The target is large ribosomal subunit protein uL1, or possibly one domain of it.

Target sequence: MVKEVSYAKFDATIEAHLNLGIDPRKADQQVRGTVALPNGTGKNVRVLVLAESVGQKNALEAGADYVGLDDLIEKIQGGWFEFDATIATTLVMRKVGRLGRLLGPRGLMPSPKAGTVVPEEDVGRAVGELKGGRVEFRLDRTSNIHVTIGKSSFTKEALYQNFSALMEAIVTARPSAAKGQYIHSITLAPTMGAGIKVDQVRASQLRTS

Starting minibinder: DEAFEELREKLREGKVTLKEFQEVFGDYDVDDDKELIEMLLDAFEFFVSFIDPGEILRIDIYEEDGETEVEIRLIDN

Modelled complex:
């Protein structure tokens, strides 16, 4: 609430919001993945890396914002979530797995499918991809996906290209168990703005005319 | 050209329906995921090029009387 007016005056982040006709609580109806946005997000992405000493060095050299292991795990468990993306090395995933209940709902849990669980030698590349415009998408508990596709200062062509890449990735991620209409709604909106969902009330009123 | 301007005017006046969009862009089998996505991409490409930054473009896909319906709207922020 406090910042919605100010983003209209600044270079606002543009998100795509999708409501999918699937149940996120069912194991065979999960939707998650990554997509490289051809024009980047324009966002200064704060990247957290969970790794041991070699991976930490590689993360620092690649420009990661927070690098560590046990100390960062404790901060996250204490309620600190002031980062935008998480990379973990395969070696530390046993420790990181416990954070799933905290990071998963926020879309911050690293996973191999998202390209955010990597060997130590790949940490630098993974950091670079996240800062360059690779985004992760995941269906939330309300059957919605929220993904940054750029800034309001982007050209319309750049936003279209990013959006096109996202839509193709979401279709590819369709679970085989999904039945009926897969995509229920799509909204492109500033991060602080809320899309207005077409609901039964409007469909009812259209019917009376 | 003229047909495109009419679609933009309809969007500004309230909404664009699937039928109205198809009269300009051709038929899509919206019950097929791939064709639905192609329609959605064409719609976003077309309408994003005509809207101002900060306007919200919303596309809703729902069933009415056994038929898939699509509505495209601008939402004021």
């Amino acid at each position: 609430m406090v910042k919605e007016v100010s983003y209209a005056k600044f270079d606002a982040t543009i998100e795509a919001h999708l409501n999918l006709g699937i149940d996120p609580r069912k194991a065979d109806q999960q939707v998650r993945g990554t997509v490289a946005l051809p024009n980047g997000t324009g966002k200064n992405v704060r990247v957290l890396v969970l790794a041991e000493s070699v991976g930490q060095k590689n993360a620092l050299e690649a420009g990661a914002d927070y690098v560590g292991l046990d100390d960062l795990i404790e901060k996250i468990q204490g309620g600190w979530f002031e980062f935008d993306a998480t990379i973990a090395t395969t070696l530390v995933m046993r420790k990181v797995g416990r954070l799933g209940r905290l990071l998963g709902p926020r879309g911050l849990m690293p996973s191999p499918k998202a390209g955010t669980v990597v060997p130590e030698e790949d940490v630098g590349r993974a950091v670079g991809e996240l800062k360059g415009g690779r985004v992760e998408f995941r269906l939330d508990r309300t059957s919605n996906i929220h993904v940054t596709i750029g800034k309001s200062s982007f050209t319309k062509e750049a936003l279209y290209q990013n959006f096109s890449a996202l839509m193709e990735a979401i279709v590819t991620a369709r679970p085989s168990a999904a039945k009926g209409q897969y995509i229920h709604s799509i909204t492109l909106a500033p991060t602080m703005g809320a899309g207005i969902k077409v609901d039964q009330v409007r469909a009812s009123q259209l019917r009376t005319s | 050209d003229e047909a495109f301007e009419e679609l933009r005017e309809k969007l500004r006046e309230g909404k664009v329906t699937l039928k109205e969009f198809q009269e300009v862009f051709g038929d899509y089998d919206v019950d097929d995921d791939k064709e639905l996505i192609e329609m959605l991409l064409d719609a976003f490409e077309f309408f994003v090029s005509f809207i101002d930054p900060g306007e919200i473009l919303r596309i809703d896909i729902y069933e009415e009387d056994g038929e898939t319906e699509v509505e495209i709207r601008l939402i004021d922020n």

Nothing here has been tested in the laboratory: the structures and all effects on binding are a model's predictions.

The first round makes the mutation L41K in the binder's third helix, and the variant scores far above the starting design. Leu41 rests against the target's Phe163 and Ser164. The lysine lies along Tyr160 and Ser164 and forms a salt bridge with the target's Glu168. Lysine probably suits this site because its carbon chain can pack much as leucine does while its charged tip reaches an acidic partner. The variant becomes the running best.

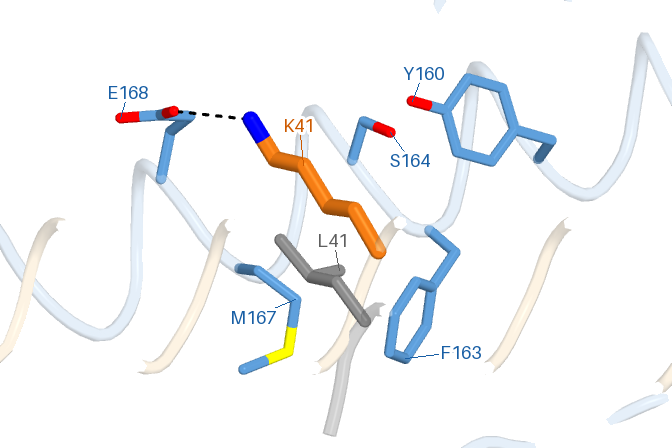
L41K beside the target's Tyr160, Phe163, Ser164, Met167 and Glu168, with the old side chain in gray, the new one in orange and target residues in blue. Only one of the repeated predictions is pictured each time, with dashes for its possible hydrogen bonds; the text goes by what most predictions agree on, which may be fewer bonds.

Round two combines V48L, further along that helix, with D52E in the following loop, and scores above the running best. Val48 has no steady contact in the preceding design, whereas the longer leucine reaches the target's Lys156 and Leu159 and makes a backbone hydrogen bond to Lys156. Position 52 stays clear of the target with either acid. The added packing is the likelier cause, although the mutations are not separated, and both are carried forward.

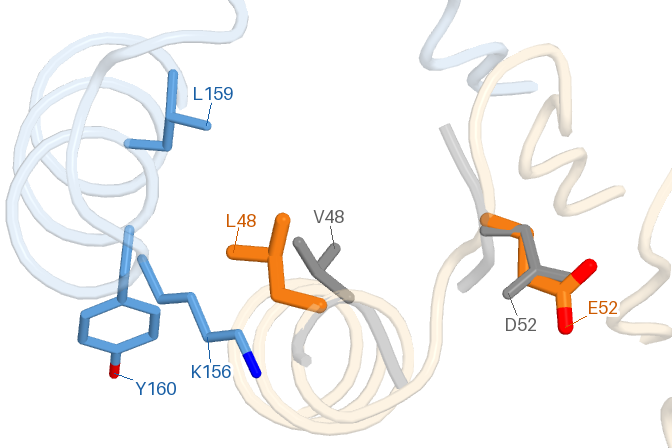
V48L and D52E, with the target's Lys156, Leu159 and Tyr160.

In round three, K41E scores far below the running best. The glutamate still touches the target's Tyr160 and Ser164, even hydrogen bonding to the serine, but it loses Phe163 and puts a negative charge near Glu168. An attraction has apparently become a repulsion, and Lys41 stays.

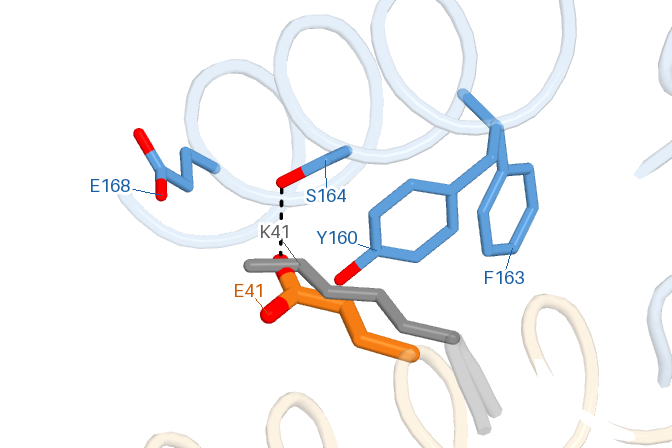
K41E, with the target's Tyr160, Phe163, Ser164 and Glu168.

F21L, I37L and I51R together, in round four, score below the running best. On the third helix, Ile37 covers the target's Met167, Glu168 and Val171, but the differently branched leucine misses Val171. Arg51 only grazes the target's Ser152 and Leu159, and position 21 remains off the interface. The backbone hydrogen bonds of the binder's Val30 and Leu48 also disappear. Poorer fit at position 37 is a plausible but unisolated cause, and none of the three is kept.

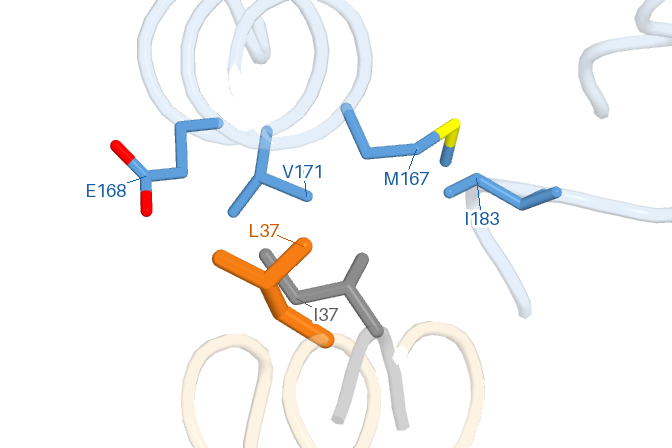
I37L, with the target's Met167, Glu168, Val171 and Ile183.

Round five tries I61V in the binder's first strand, which scores far below the running best. Ile61 nestles against the target's Gln181, Ile183 and His184 and pairs with the His184 backbone. With valine, the model finds no reliable placement for the binder. Valine is only one carbon smaller, so the result suggests that a close fit here helps anchor the strand.

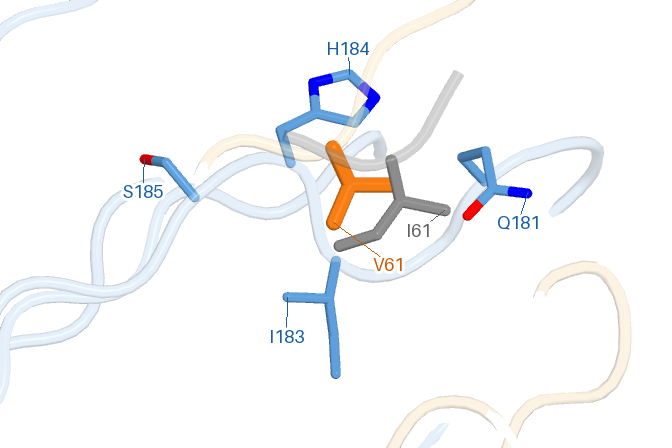
I61V, with the target's Gln181, Ile183, His184 and Ser185.

With D33E, in the third helix, round six scores below the running best. Asp33 forms a salt bridge with the target's Arg174 and packs against that residue, Val171 and Tyr182. Glutamate keeps the bridge but packs only against Val171, and the binder's Val30 loses its hydrogen bond to the target's Gln181. The charge is unchanged, so the shorter acid seems simply to fit better.

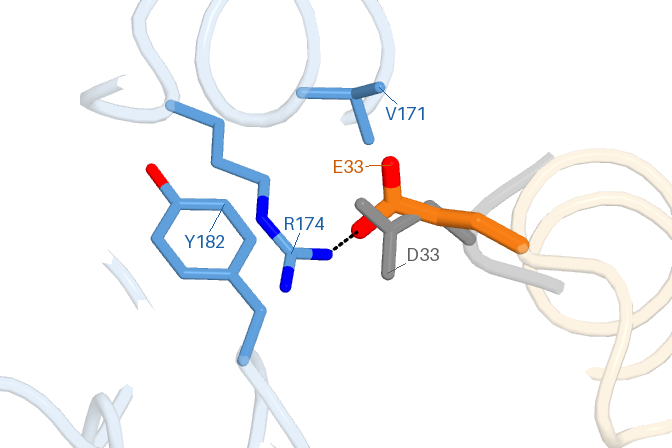
D33E, with the target's Val171, Arg174 and Tyr182.

Round seven brings together D1S, F44A and I61V and scores far below the running best. Phe44, on the third helix, sits among the target's Ile149, Leu159, Tyr160, Phe163 and Leu188, of which alanine reaches only Phe163. Val61 retains the backbone pairing with His184 but none of the isoleucine's packing, and the binder shifts on the target. Position 1 makes no steady contact. Removing the ring probably hurts, but I61V is already costly alone, so the share due to F44A is unknown.

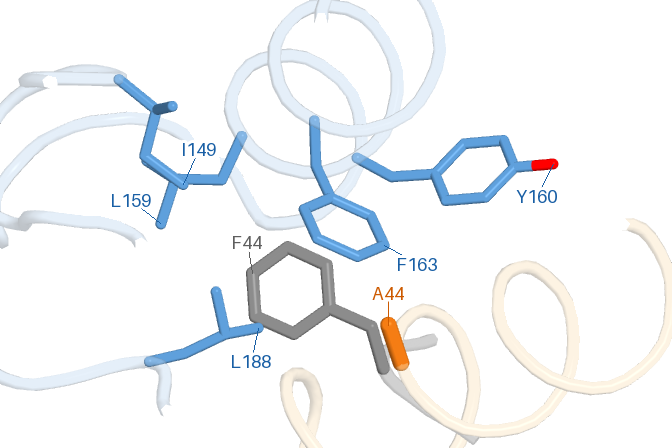
F44A, with the target's Ile149, Leu159, Tyr160, Phe163 and Leu188.

The mutation in round eight, S49D, scores far below the running best. Ser49, near the end of the third helix, only brushes the target's Lys156. The aspartate variant makes a backbone hydrogen bond to that lysine, though no salt bridge. These contacts do not account for the drop, and serine is retained.

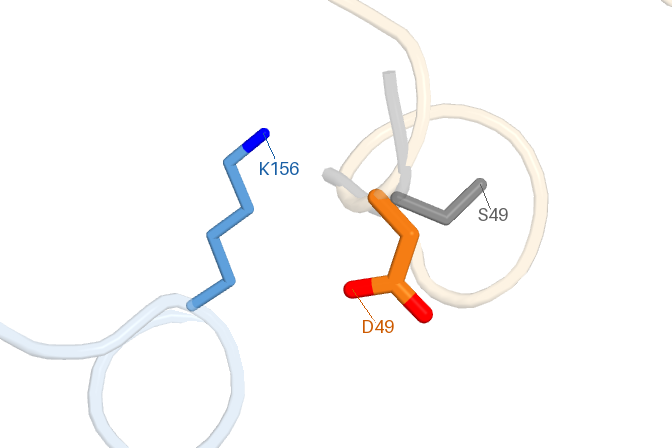
S49D, with the target's Lys156.

Round nine pairs D33E with I75L, in the second strand, and scores below the running best. Glu33 again bridges to the target's Arg174, this time packing against it too, but still misses Tyr182. The binder's Val30 loses its hydrogen bond to Gln181, and its Leu57 comes away from the target's Leu188. Position 75 is off the interface, and the outcome matches that of D33E alone.

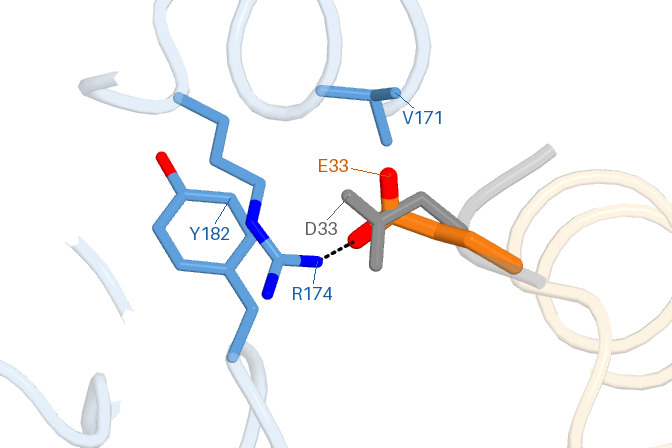
D33E as modelled in round nine, with the target's Val171, Arg174 and Tyr182.

In round ten, the combination of E6R, I51R and E55D scores above the running best. Loop residue Ile51 has no steady contact, but the long, polar arginine hydrogen bonds to the backbone of the target's Ser152. Position 55 skims Leu188 and Pro190 with either acid, position 6 stays off the interface, and the binder's Leu48 gives up its backbone hydrogen bond. The new bond may explain the gain, though I51R does not form it in round four and is never tried alone. All three mutations enter the running best.

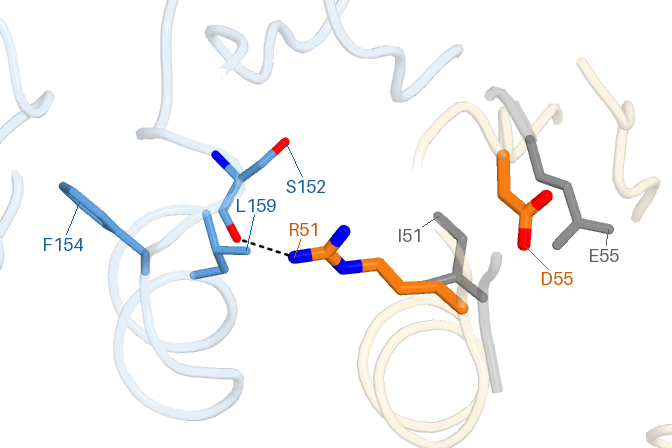
I51R and E55D, with the target's Ser152, Phe154 and Leu159.

K41D, in round eleven, scores below the running best. Like glutamate, aspartate touches the target's Tyr160 and hydrogen bonds to Ser164 while losing Phe163 and the salt bridge with Glu168. The binder's Val30 and Asp31 also let go of the target's Gln181. The shorter acid makes no close approach to Glu168, which may be why it costs less than glutamate does.

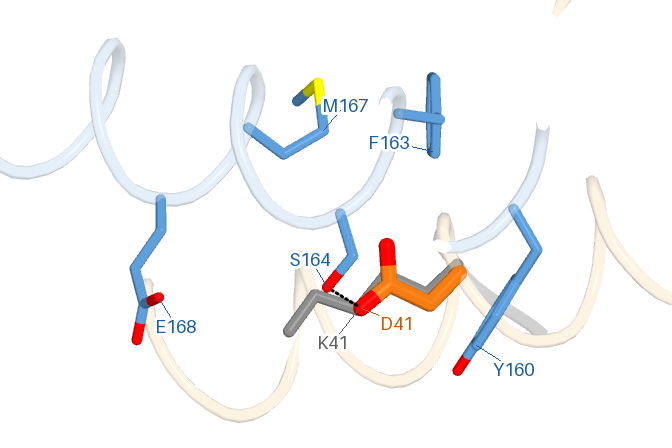
K41D, with the target's Tyr160, Phe163, Ser164, Met167 and Glu168.

Round twelve introduces K41Q, R51P and N77R, and the result scores far below the running best. Neutral Gln41 hydrogen bonds to the target's Ser164 but cannot form the salt bridge, and Pro51 loses the bond to Ser152. At the binder's C terminus, a faint contact with the target's Ala203 disappears, and the binding pose moves. With two polar links removed at once, the loss cannot be assigned to one mutation.

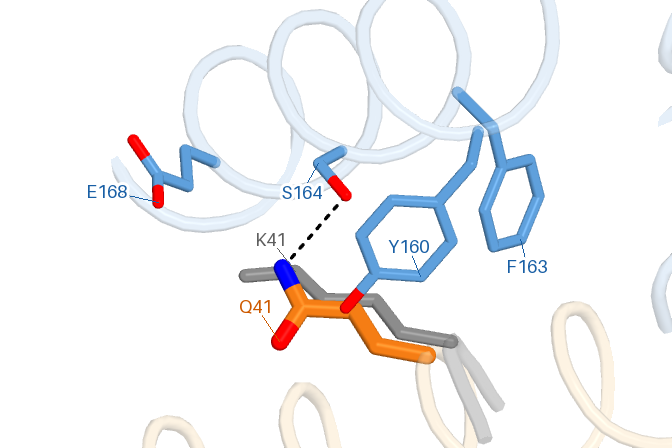
K41Q, with the target's Tyr160, Phe163, Ser164 and Glu168.

For round thirteen the mutations are I37K, F44L and S49E, which score about level with the running best. Lys37 keeps the packing against the target's Met167 and Val171 and takes over the Glu168 salt bridge from the binder's Lys41. Glu49 forms a salt bridge with the target's Lys156, as the shorter aspartate does not. Leu44 holds Tyr160, Phe163 and Leu188 but falls short of Ile149 and Leu159. Gains and losses may cancel, and the running best is unchanged.

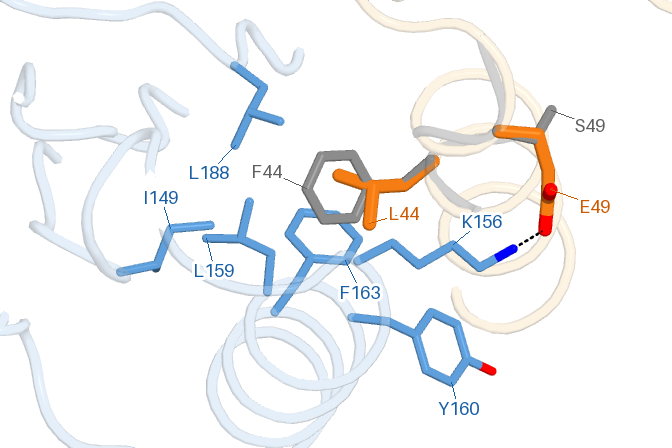
F44L and S49E, with the target's Ile149, Lys156, Leu159, Tyr160, Phe163 and Leu188.

Round fourteen tests L48A, which scores far below the running best. Leu48 spans the target's Lys156, Leu159 and Tyr160, while alanine touches only Lys156, and the binder's Lys41 also slips off Phe163. This single mutation supports the reading of round two: the site appears to need a hydrophobic side chain with enough reach.

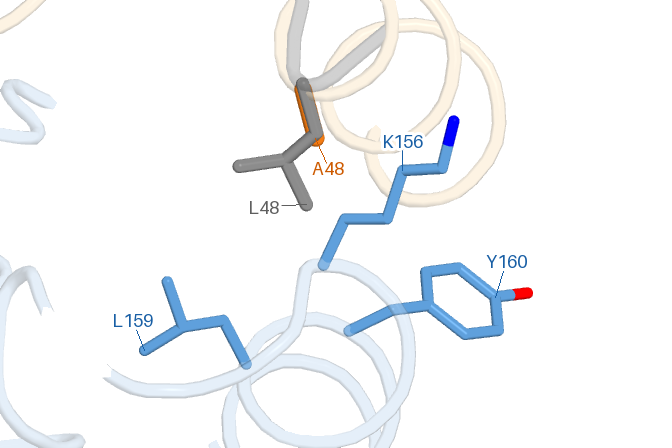
L48A, with the target's Lys156, Leu159 and Tyr160.

E38A and E45M, both in the third helix, leave round fifteen scoring roughly the same as the running best. Ala38 removes a negative charge from near the target's Glu168, and Met45 adds contact with Lys156 to the glutamate's packing against Tyr160. Both look favorable, and the contacts do not reveal why no gain follows. Neither is adopted.

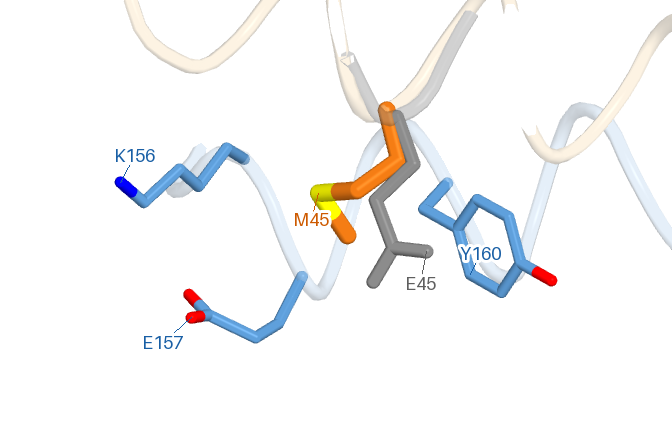
E45M, with the target's Lys156, Glu157 and Tyr160.

Round sixteen applies L40S, E52Y and L57Q and scores far below the running best. The binder can no longer be placed with confidence. In the running best, Leu40 on the third helix packs against the target's Phe163 and Ile186, Leu57 on the first strand packs and pairs with Leu188, and Glu52 has no steady contact. Making both leucines polar probably undermines the hydrophobic center of the interface, though the individual effects are unknown.

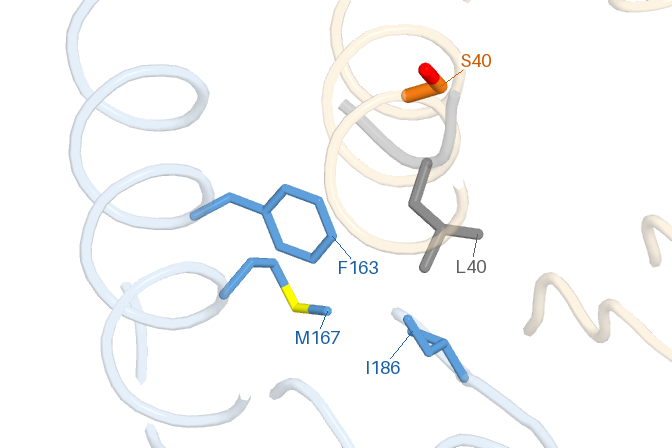
L40S laid onto the earlier design's pose, with the target's Phe163, Met167 and Ile186.

In round seventeen, I59E scores far below the running best. Ile59, in the first strand, pairs with the target's Ile186 through its backbone, and the variant yields no dependable pose. Glutamate has the same backbone groups, so the side chain is presumably responsible, perhaps by placing a charge in hydrophobic surroundings or by weakening the strand.

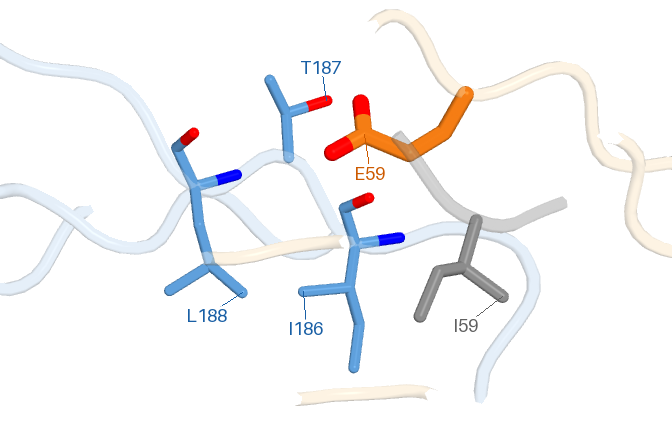
I59E laid onto the earlier design's pose, with the target's Ile186, Thr187 and Leu188.

Round eighteen combines V30I, K41I and D60F, scoring far below the running best. Again the model cannot settle on a bound position. Of the residues replaced, Val30 makes a backbone hydrogen bond to the target's Gln181, Asp60 lightly touches His184 and Ser185, and Lys41 bridges to Glu168. Isoleucine cannot supply that bridge, but the other two mutations may also contribute.

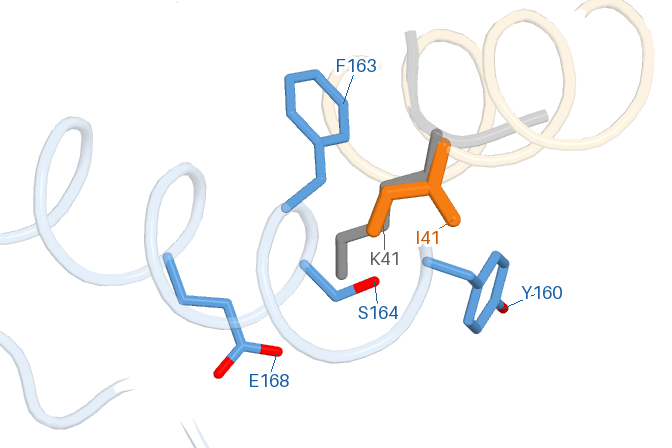
K41I, with the target's Tyr160, Phe163, Ser164 and Glu168.

The best design overall is therefore that of round ten, carrying E6R, L41K, V48L, I51R, D52E and E55D. It scores far above the starting design, and its interface is predicted with confidence.

Final sequence: DEAFERLREKLREGKVTLKEFQEVFGDYDVDDDKELIEMLKDAFEFFLSFREPGDILRIDIYEEDGETEVEIRLIDN

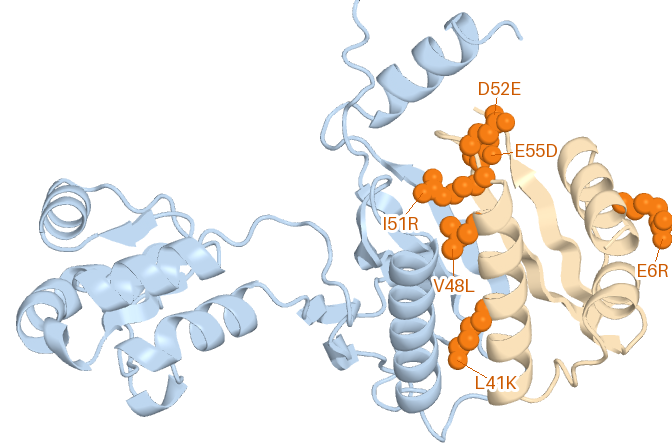
The final complex, with the target in pale blue, the binder in pale orange and the side chains that differ from the start as orange spheres.

The predictions favor a binder that lays a helix across the target's hydrophobic surface and pairs a strand with its backbone at His184, Ile186 and Leu188. On the binder's helix, Ile37, Leu40, Phe44 and Leu48 provide the packing, with leucine preferred to alanine at position 48 and tolerated at 44 in one combination. On the strand, isoleucine is favored at both 59 and 61, and Leu57 packs against the target's Leu188.

Around this core, the model prefers a lysine at binder position 41 to meet the target's Glu168, the short acid Asp33 against Arg174 and, less certainly, Arg51 reaching the Ser152 backbone. It disfavors acids at positions 41 and 59, glutamate at 33, aspartate at 49, and smaller side chains at 48 and 61. An added contact does not by itself improve predicted binding, and even a one-carbon change can be costly where the fit is close.